A nanobody against pyrimidine/purine nucleoside phosphorylase

This site on the pyrimidine/purine nucleoside phosphorylase from Synergistales poses a mixed chemical problem. Aromatic rings, acidic side chains and exposed strand backbone lie close together, so a binder has to cover nonpolar surface without stranding polar groups away from water. The structures and binding outcomes described here all come from prediction rather than measurement.

Target sequence: MSEFINSVDVKVKVNIYCDGKVQSRTLRYPDGKTQTLGVYLPGEFEFHSDGPEKVVMTAGAVEVLFPGDKGWRLVETGGCYDVPANTVFKVRCSEISEYICDFL

Starting nanobody: QLQLVESGGGLVQAGGSLRLSCTASGRTYAMGWFRQGPGKEREFVALINFARDTTYYADSVKGRFTISRDNAKNTLYLQMNSLKSEDTAVYYCAASTADDSRRIAFDYWGKGTRVTVSS

Predicted complex (target, then binder):
């Protein structure tokens, strides 16, 4: 992962969820693709995503729980998780964690 | 703080119908229903994403339940038809106040309304 991302539009308004415990900044690439850079503070969160996502952890660690899972799955820095389109899922963490989310 | 108040729960015979209501005290960008049956974990039932005007249903209720809202009354409904004993649960209203149409975070929850389906 490069230290810097170049040649992107940065959306000025931040995305804030869960009373500030989840925050992300939207980037838009020249080809129109979007991604977010985000932070999870310690907590447990439940989300719905309309489209498919790929999430890469860049700091800390989270656990994720998808429909049909028997238990939480740990995703550490450098790991990733995929979110199918139109999916309700959970994320929890006990330490500040950072991620990059690609909207596919 | 956003408040969500559910109503409409009760006792109903299998095959019957109930309509649940949830009134929100402020602006929401998405709302949904979850349920928790005896001895089970809370599970998703249905949602509306208001920004995208889309609905999503859990497979177990698809075709039997209909989610809708009355924007003027700031009220979410769940019409439950063809009820089965396995639909017995406490039903929770949930909402997102985050202005992000691509991902919904359910940050506010009601206290629930009980639905019991008898055979």
């Amino acid at each position: 992962m490069s230290e810097f991302i170049n040649s992107v539009d940065v959306k000025v308004k931040v995305n804030i969820y869960c009373d500030g415990k989840v925050q992300s900044r939207t980037l838009r690439y020249p080809d129109g693709k979007t991604q977010t850079l985000g932070v999870y503070l310690p907590g447990e969160f439940e989300f719905h995503s309309d489209g498919p996502e790929k999430v890469v952890m860049t700091a800390g660690a989270v656990e994720v729980l998808f429909p049909g899972d028997k238990g939480w799955r740990l995703v550490e820095t450098g790991g990733c998780y995929d979110v199918p389109a139109n999916t309700v899922f959970k994320v929890r963490c006990s330490e500040i964690s950072e991620y990059i989310c690609d909207f596919l | 703080q956003l408040q969500l108040v559910e109503s409409g729960g009760g006792l109903v015979q299998a095959g019957g119908s109930l309509r649940l209501s949830c009134t929100a005290s402020g602006r929401t960008y998405a709302m949904g229903w979850f349920r928790q049956g005896p001895g089970k974990e809370r599970e998703f039932v249905a949602l509306i994403n208001f920004a995208r005007d889309t609905t999503y249903y859990a497979d177990s209720v698809k075709g039997r339940f209909t989610i809708s809202r009355d924007n003027a009354k700031n009220t979410l409904y769940l019409q439950m038809n063809s009820l089965k004993s396995e639909d017995t649960a406490v039903y929770y209203c949930a909402a997102s106040t985050a202005d992000d149409s691509r991902r919904i975070a359910f940050d506010y929850w009601g206290k629930g309304t009980r639905v019991t389906v008898s055979s």

Numbering runs sequentially along each chain, not by an antibody scheme. At the start, I104 and F106 in the binder's CDR3 loop pair backbone to backbone with target H48 and E46. Binder F34, F44, L47 and Y56 cover the neighbouring surface, while binder R42, R52 and R103 form salt bridges with target E46, D50 and E53, respectively. Each mutant is built on the incumbent, the best design so far, and compared with it.

1. The binder is changed by R102T/A105Y, and predicted binding is impaired. Originally, binder R102 hydrogen-bonds to target T26 and T34, and A105 nestles against target Y17 and F47. The mutant cannot be placed reliably on the target. A tyrosine may be too large for the alanine's space, but either replacement could be responsible, and neither is kept.

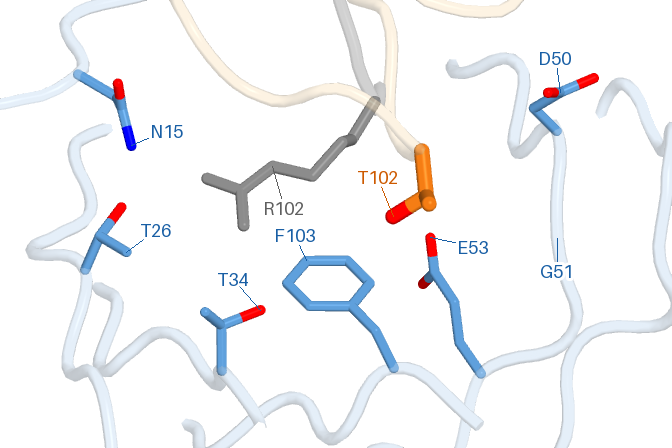
R102T near target T26, T34 and F103, with the old side chain gray, the new one orange and target residues blue. In every panel, a dashed line is a polar contact in that particular model; the discussion ignores those that don't recur across predictions.

2. With L47F in the binder, predicted binding stays about level. Leucine and phenylalanine both rest against target H48, so the ring seems to offer little extra. Elsewhere, binder E41 gains a salt bridge to target K90, while R102 loses its hydrogen bond to target T34. The starting design remains the incumbent.

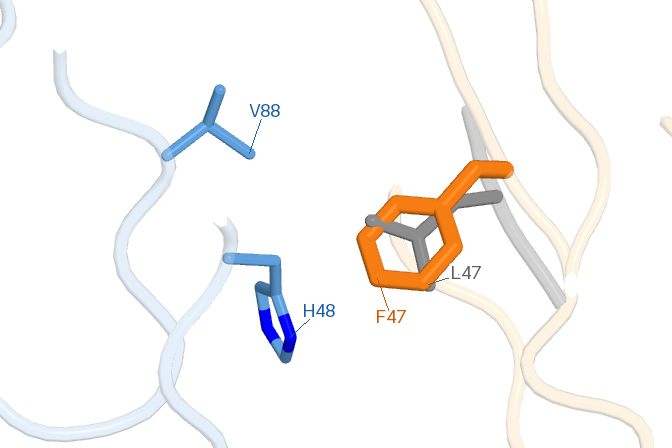
Binder L47F beside target H48 and V88.

3. The call on I104V is a predicted affinity gain. Valine preserves the backbone bond to target H48 but, being a carbon smaller, gives up isoleucine's packing against that residue. Both are β-branched and suit a strand, and the contacts do not explain the improvement. This mutant becomes the incumbent.

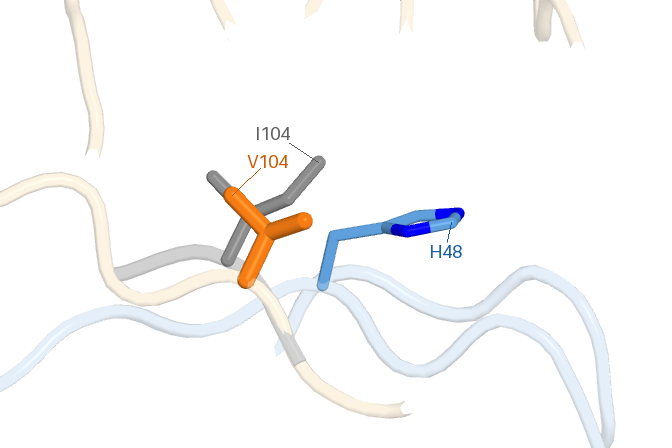
I104V opposite target H48.

4. R103Y modifies the binder next, and its computed affinity falls. Arginine lies against target F47, hydrogen-bonds to Y40 and pairs with E53. Tyrosine touches target Y17, F47, S49 and E53 but replaces neither polar interaction. Covering a carboxylate without compensating its charge is a plausible cost. Arginine stays.

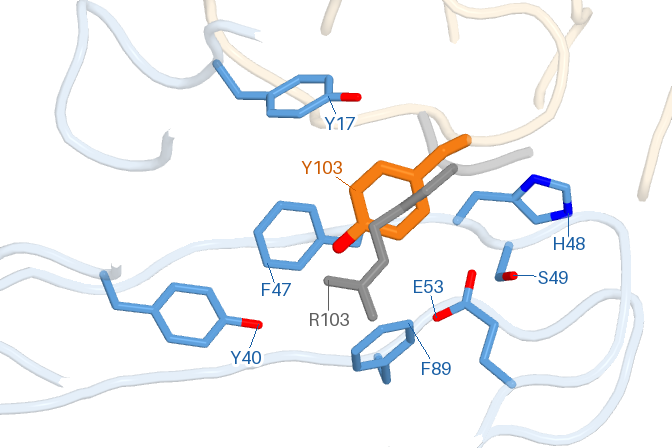
R103Y among target Y17, Y40, F47 and E53.

5. For A98S/R103L, the predicted verdict is a gain. Serine keeps alanine's contact with target Y17 and adds a hydrogen bond to the backbone of target I16. Leucine surrenders arginine's polar bonds and settles among target Y17, F47, S49 and F89, largely aromatic surroundings that should suit an aliphatic side chain. Binder D99 also gains a salt bridge to target K13. The credit cannot be divided, and both replacements go forward.

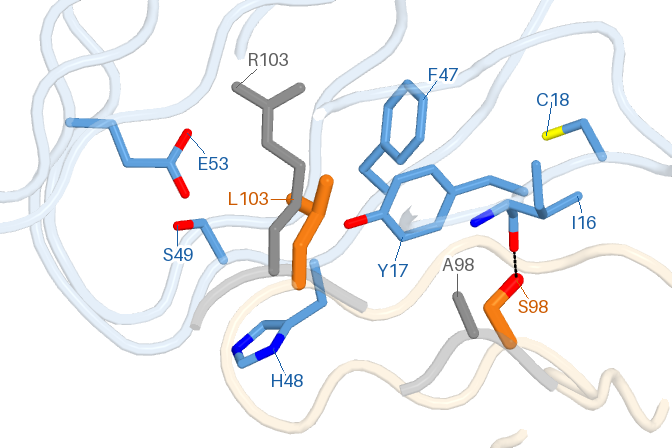
R103L and A98S with target I16, Y17, F47 and S49.

6. The change is L103R/V104I, and weaker predicted binding follows. Arginine recovers its bonds to target Y40 and E53, and isoleucine again leans on target H48, but leucine's contacts with target Y17, S49 and F89 disappear. Nonpolar packing may be worth more here than the salt bridge, although undoing the favorable valine could also account for the loss. The incumbent is unchanged.

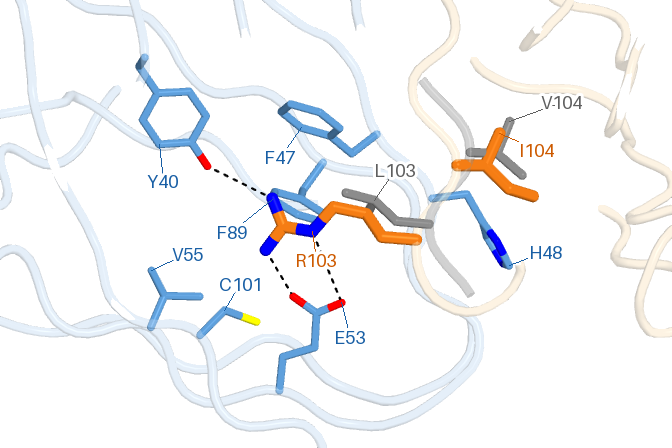
L103R and V104I with target Y40, F47, H48 and E53.

7. With F106Y in place, modelled binding falls sharply. The backbone bond to target E46 and the contact with H48 survive, but the ring no longer packs against target E46 and F47. Only a hydroxyl has been added, which suggests that this position has little room for it or cannot repay its loss of water. Phenylalanine is retained.

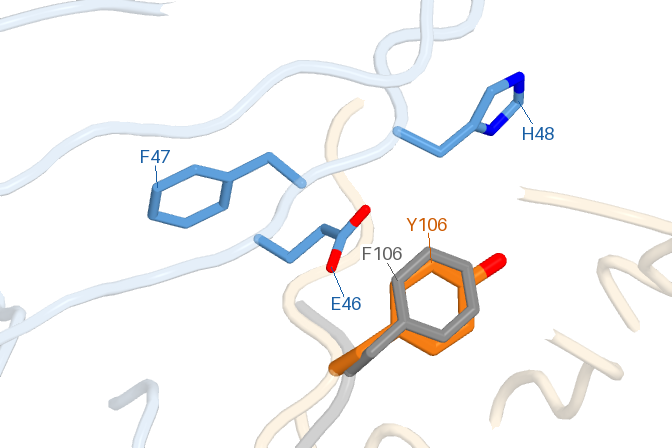
F106Y alongside target E46, F47 and H48.

8. L103Y/V104I is flagged as a large predicted affinity loss. Tyrosine exchanges leucine's contact with target F89 for one with the charged E53, while isoleucine regains packing against target H48. Binder D100 also stops resting on target Y17, and F106 on target H48, as though the loop were adjusting to extra bulk. This agrees with the earlier result for tyrosine alone, though isoleucine may contribute. Both are dropped.

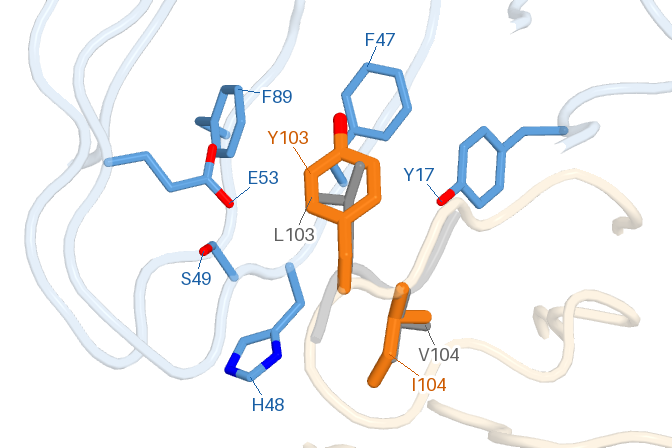
L103Y and V104I with target Y17, H48, E53 and F89.

9. Through S98Y/R102W, the binder's expected affinity declines. Tyrosine trades serine's bond to the target I16 backbone for one to target N15. Tryptophan keeps the backbone bond that R102 makes to target D50 in the incumbent, hydrogen-bonds to target S49 and E53, and spreads over G51 and P52. Binder E41 gains a salt bridge while D99 loses one. The richer contacts do not explain the decline, and the incumbent stands.

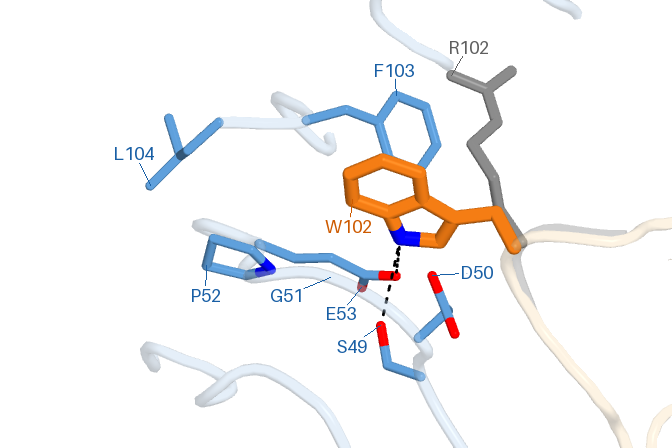
R102W by target S49, D50, G51, P52, E53 and F103.

10. On Y56F/V104I, the computed verdict is a gain. Removing the hydroxyl costs a hydrogen bond to target D50, but the ring keeps target H48 and N86 and now reaches the nonpolar V88. Isoleucine resumes packing against target H48, while binder F106 loses that contact and D99 loses its salt bridge. Since valine was preferred earlier, Y56F is the likelier source of the gain, but it is not tested alone. The pair enters the incumbent.

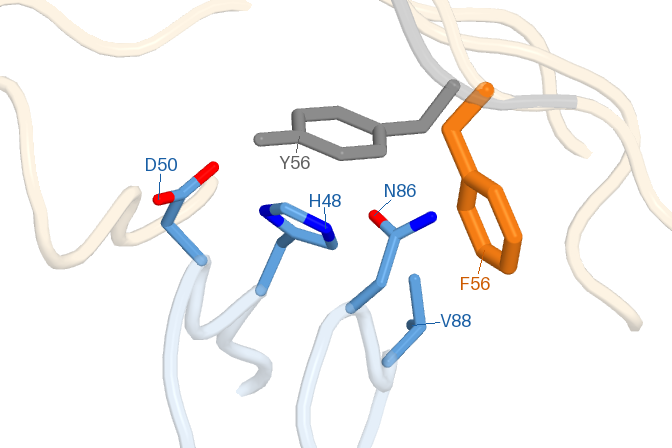
Y56F with target H48, D50, N86 and V88.

11. The binder takes L103T/I104Q, and predicted binding is severely impaired. Threonine keeps target F47 and hydrogen-bonds to E53, but lacks leucine's reach to target Y17 and S49. Glutamine retains the backbone pairing with target H48 and replaces packing with a further hydrogen bond. Such bonds compete with water and probably repay little of the lost hydrophobic contact. L103 and I104 remain.

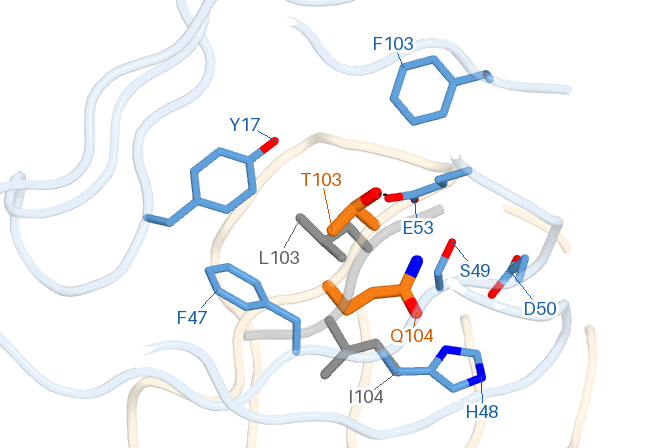
L103T and I104Q with target Y17, F47, H48 and E53.

12. With F56M/R102L in place, computed binding drops steeply. Methionine touches target N86, T87 and V88 but loses the ring's contact with H48. Leucine only grazes target S49 and E53, and the backbone bond to D50 is gone. Binder S98 also loses its bond to target I16, and binder E41 approaches the like-charged target E44. Any of these could contribute, and the mutant is set aside.

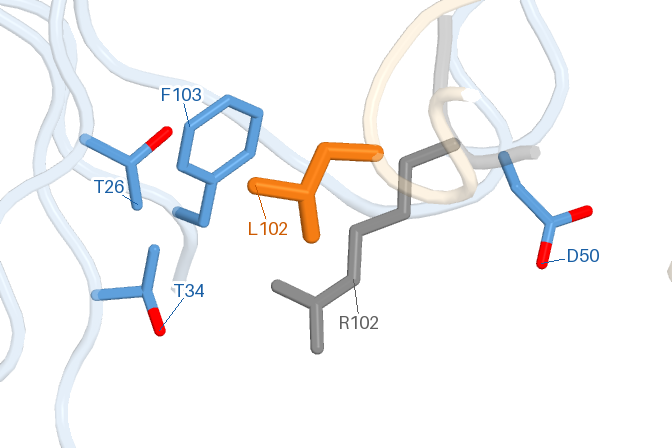
R102L near target T26, T34, D50 and F103.

13. The call on R102Y/I104L is a large loss of predicted affinity. Both positions keep their backbone bonds, to target D50 and H48, and leucine rests on H48 as isoleucine does. Farther off, binder S98 loses its bond to target I16, while D99 regains target K13. These modest shifts do not account for so large an effect. Neither replacement goes forward.

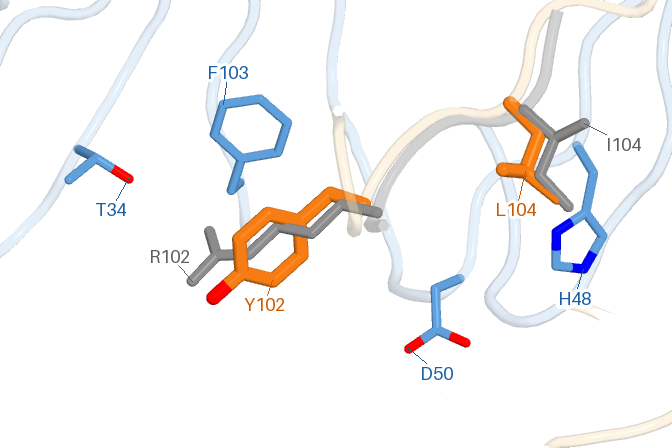
R102Y and I104L with target H48, D50 and F103.

14. R52N/D107M modifies the binder, and its modelled affinity falls. The short, neutral asparagine finds no stable partner, whereas arginine forms a salt bridge with target D50. Methionine packs against target C18, which the incumbent's aspartate only brushes, and binder Y108 gains a hydrogen bond to target D19. The lost charge pair probably outweighs these additions, and the incumbent holds.

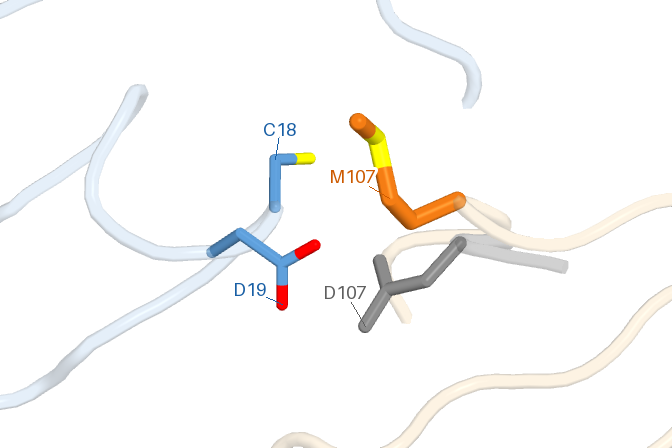
D107M beside target C18 and D19.

15. For D107F, the verdict is a predicted gain. In place of aspartate's glancing contact, phenylalanine lies across target C18, D19 and K21, and the salt bridge from binder D99 to target K13 returns. A ring can cover the cysteine and the aliphatic stem of the lysine, and removing a negative charge near target D19 may also help. F107 joins the incumbent.

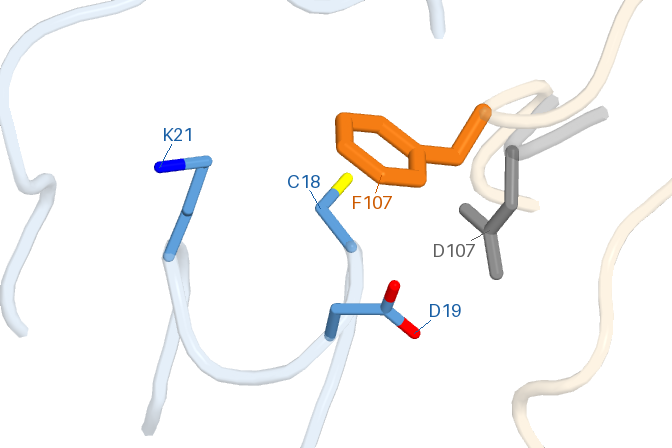
D107F with target C18, D19 and K21.

16. The binder is changed by D100I/A105R, and a severe impairment of binding is predicted. In the incumbent, D100 hydrogen-bonds to target Y17 and A105 sits against target Y17 and F47. No trustworthy bound arrangement emerges for the mutant. Crowding at binder position 105 would fit both this arginine and the earlier tyrosine, but losing the aspartate may matter too. Both replacements are discarded.

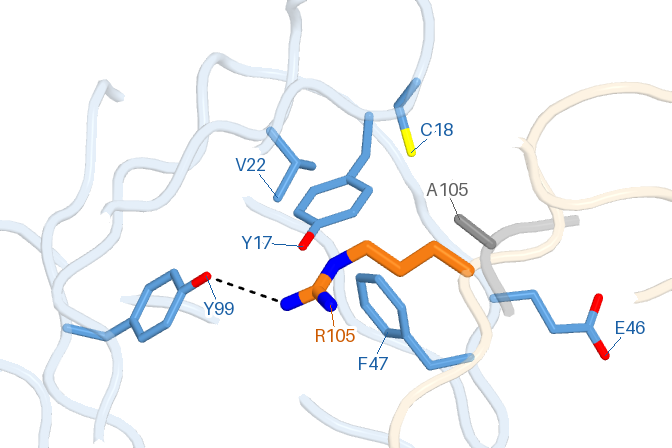
A105R among target Y17, C18, E46 and F47.

17. With L47P/R102G in the binder, expected binding falls a long way. Binder L47 normally touches target H48, while R102 bonds to the backbone of target D50 and P52 and rests on target F103. The mutant's placement is too uncertain to read contacts from. Proline may disturb the framework strand and glycine may loosen CDR3, but the effects cannot be separated. The incumbent is kept.

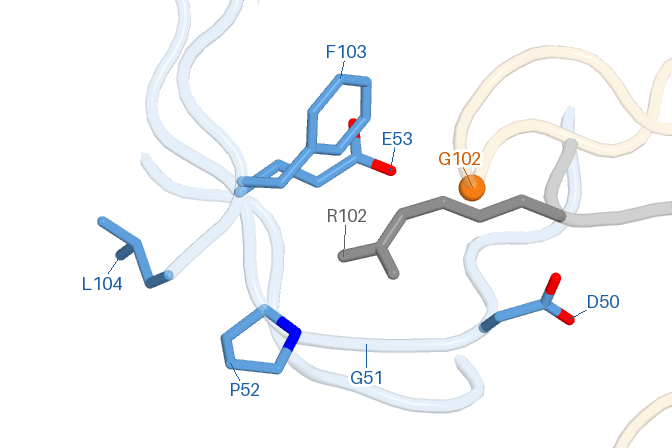
R102G near target D50, P52 and F103.

The best design overall is mutant 15, which carries Y56F/A98S/R103L/D107F relative to the start and is predicted to bind far better, in a confidently modelled complex.

Final nanobody: QLQLVESGGGLVQAGGSLRLSCTASGRTYAMGWFRQGPGKEREFVALINFARDTTFYADSVKGRFTISRDNAKNTLYLQMNSLKSEDTAVYYCAASTSDDSRLIAFFYWGKGTRVTVSS

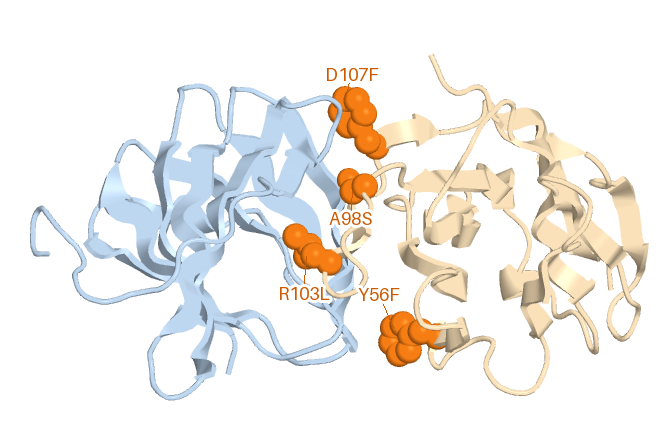
The whole final complex, with the target pale blue, the binder pale orange and the side chains that differ from the start as orange spheres.

The predictions favor a CDR3 whose backbone pairs with target D50, H48 and E46 through binder positions 102, 104 and 106. Around that pairing they favor well-fitted nonpolar side chains: leucine at 103 and a small alanine at 105 against target Y17 and F47, isoleucine or valine at 104, and phenylalanine at 56, 106 and 107. The preferences for F106 and F107 rest on single replacements, whereas those for F56, L103 and A105 are inferred from pairs.

The favored polar contacts run from binder S98 to the target I16 backbone, from D100 to target Y17, and from R42 and R52 to target E46 and D50. Binder R102 also seems worth keeping, although it is never replaced alone. The predictions argue against tyrosine at binder 103 or 106 and, less directly, against bulk at 105, small or neutral polar residues at 103 and 104, and proline at 47. Extra contacts are no assurance of better predicted binding, particularly when a new hydrogen bond comes at the expense of packing against the target's aromatic rings.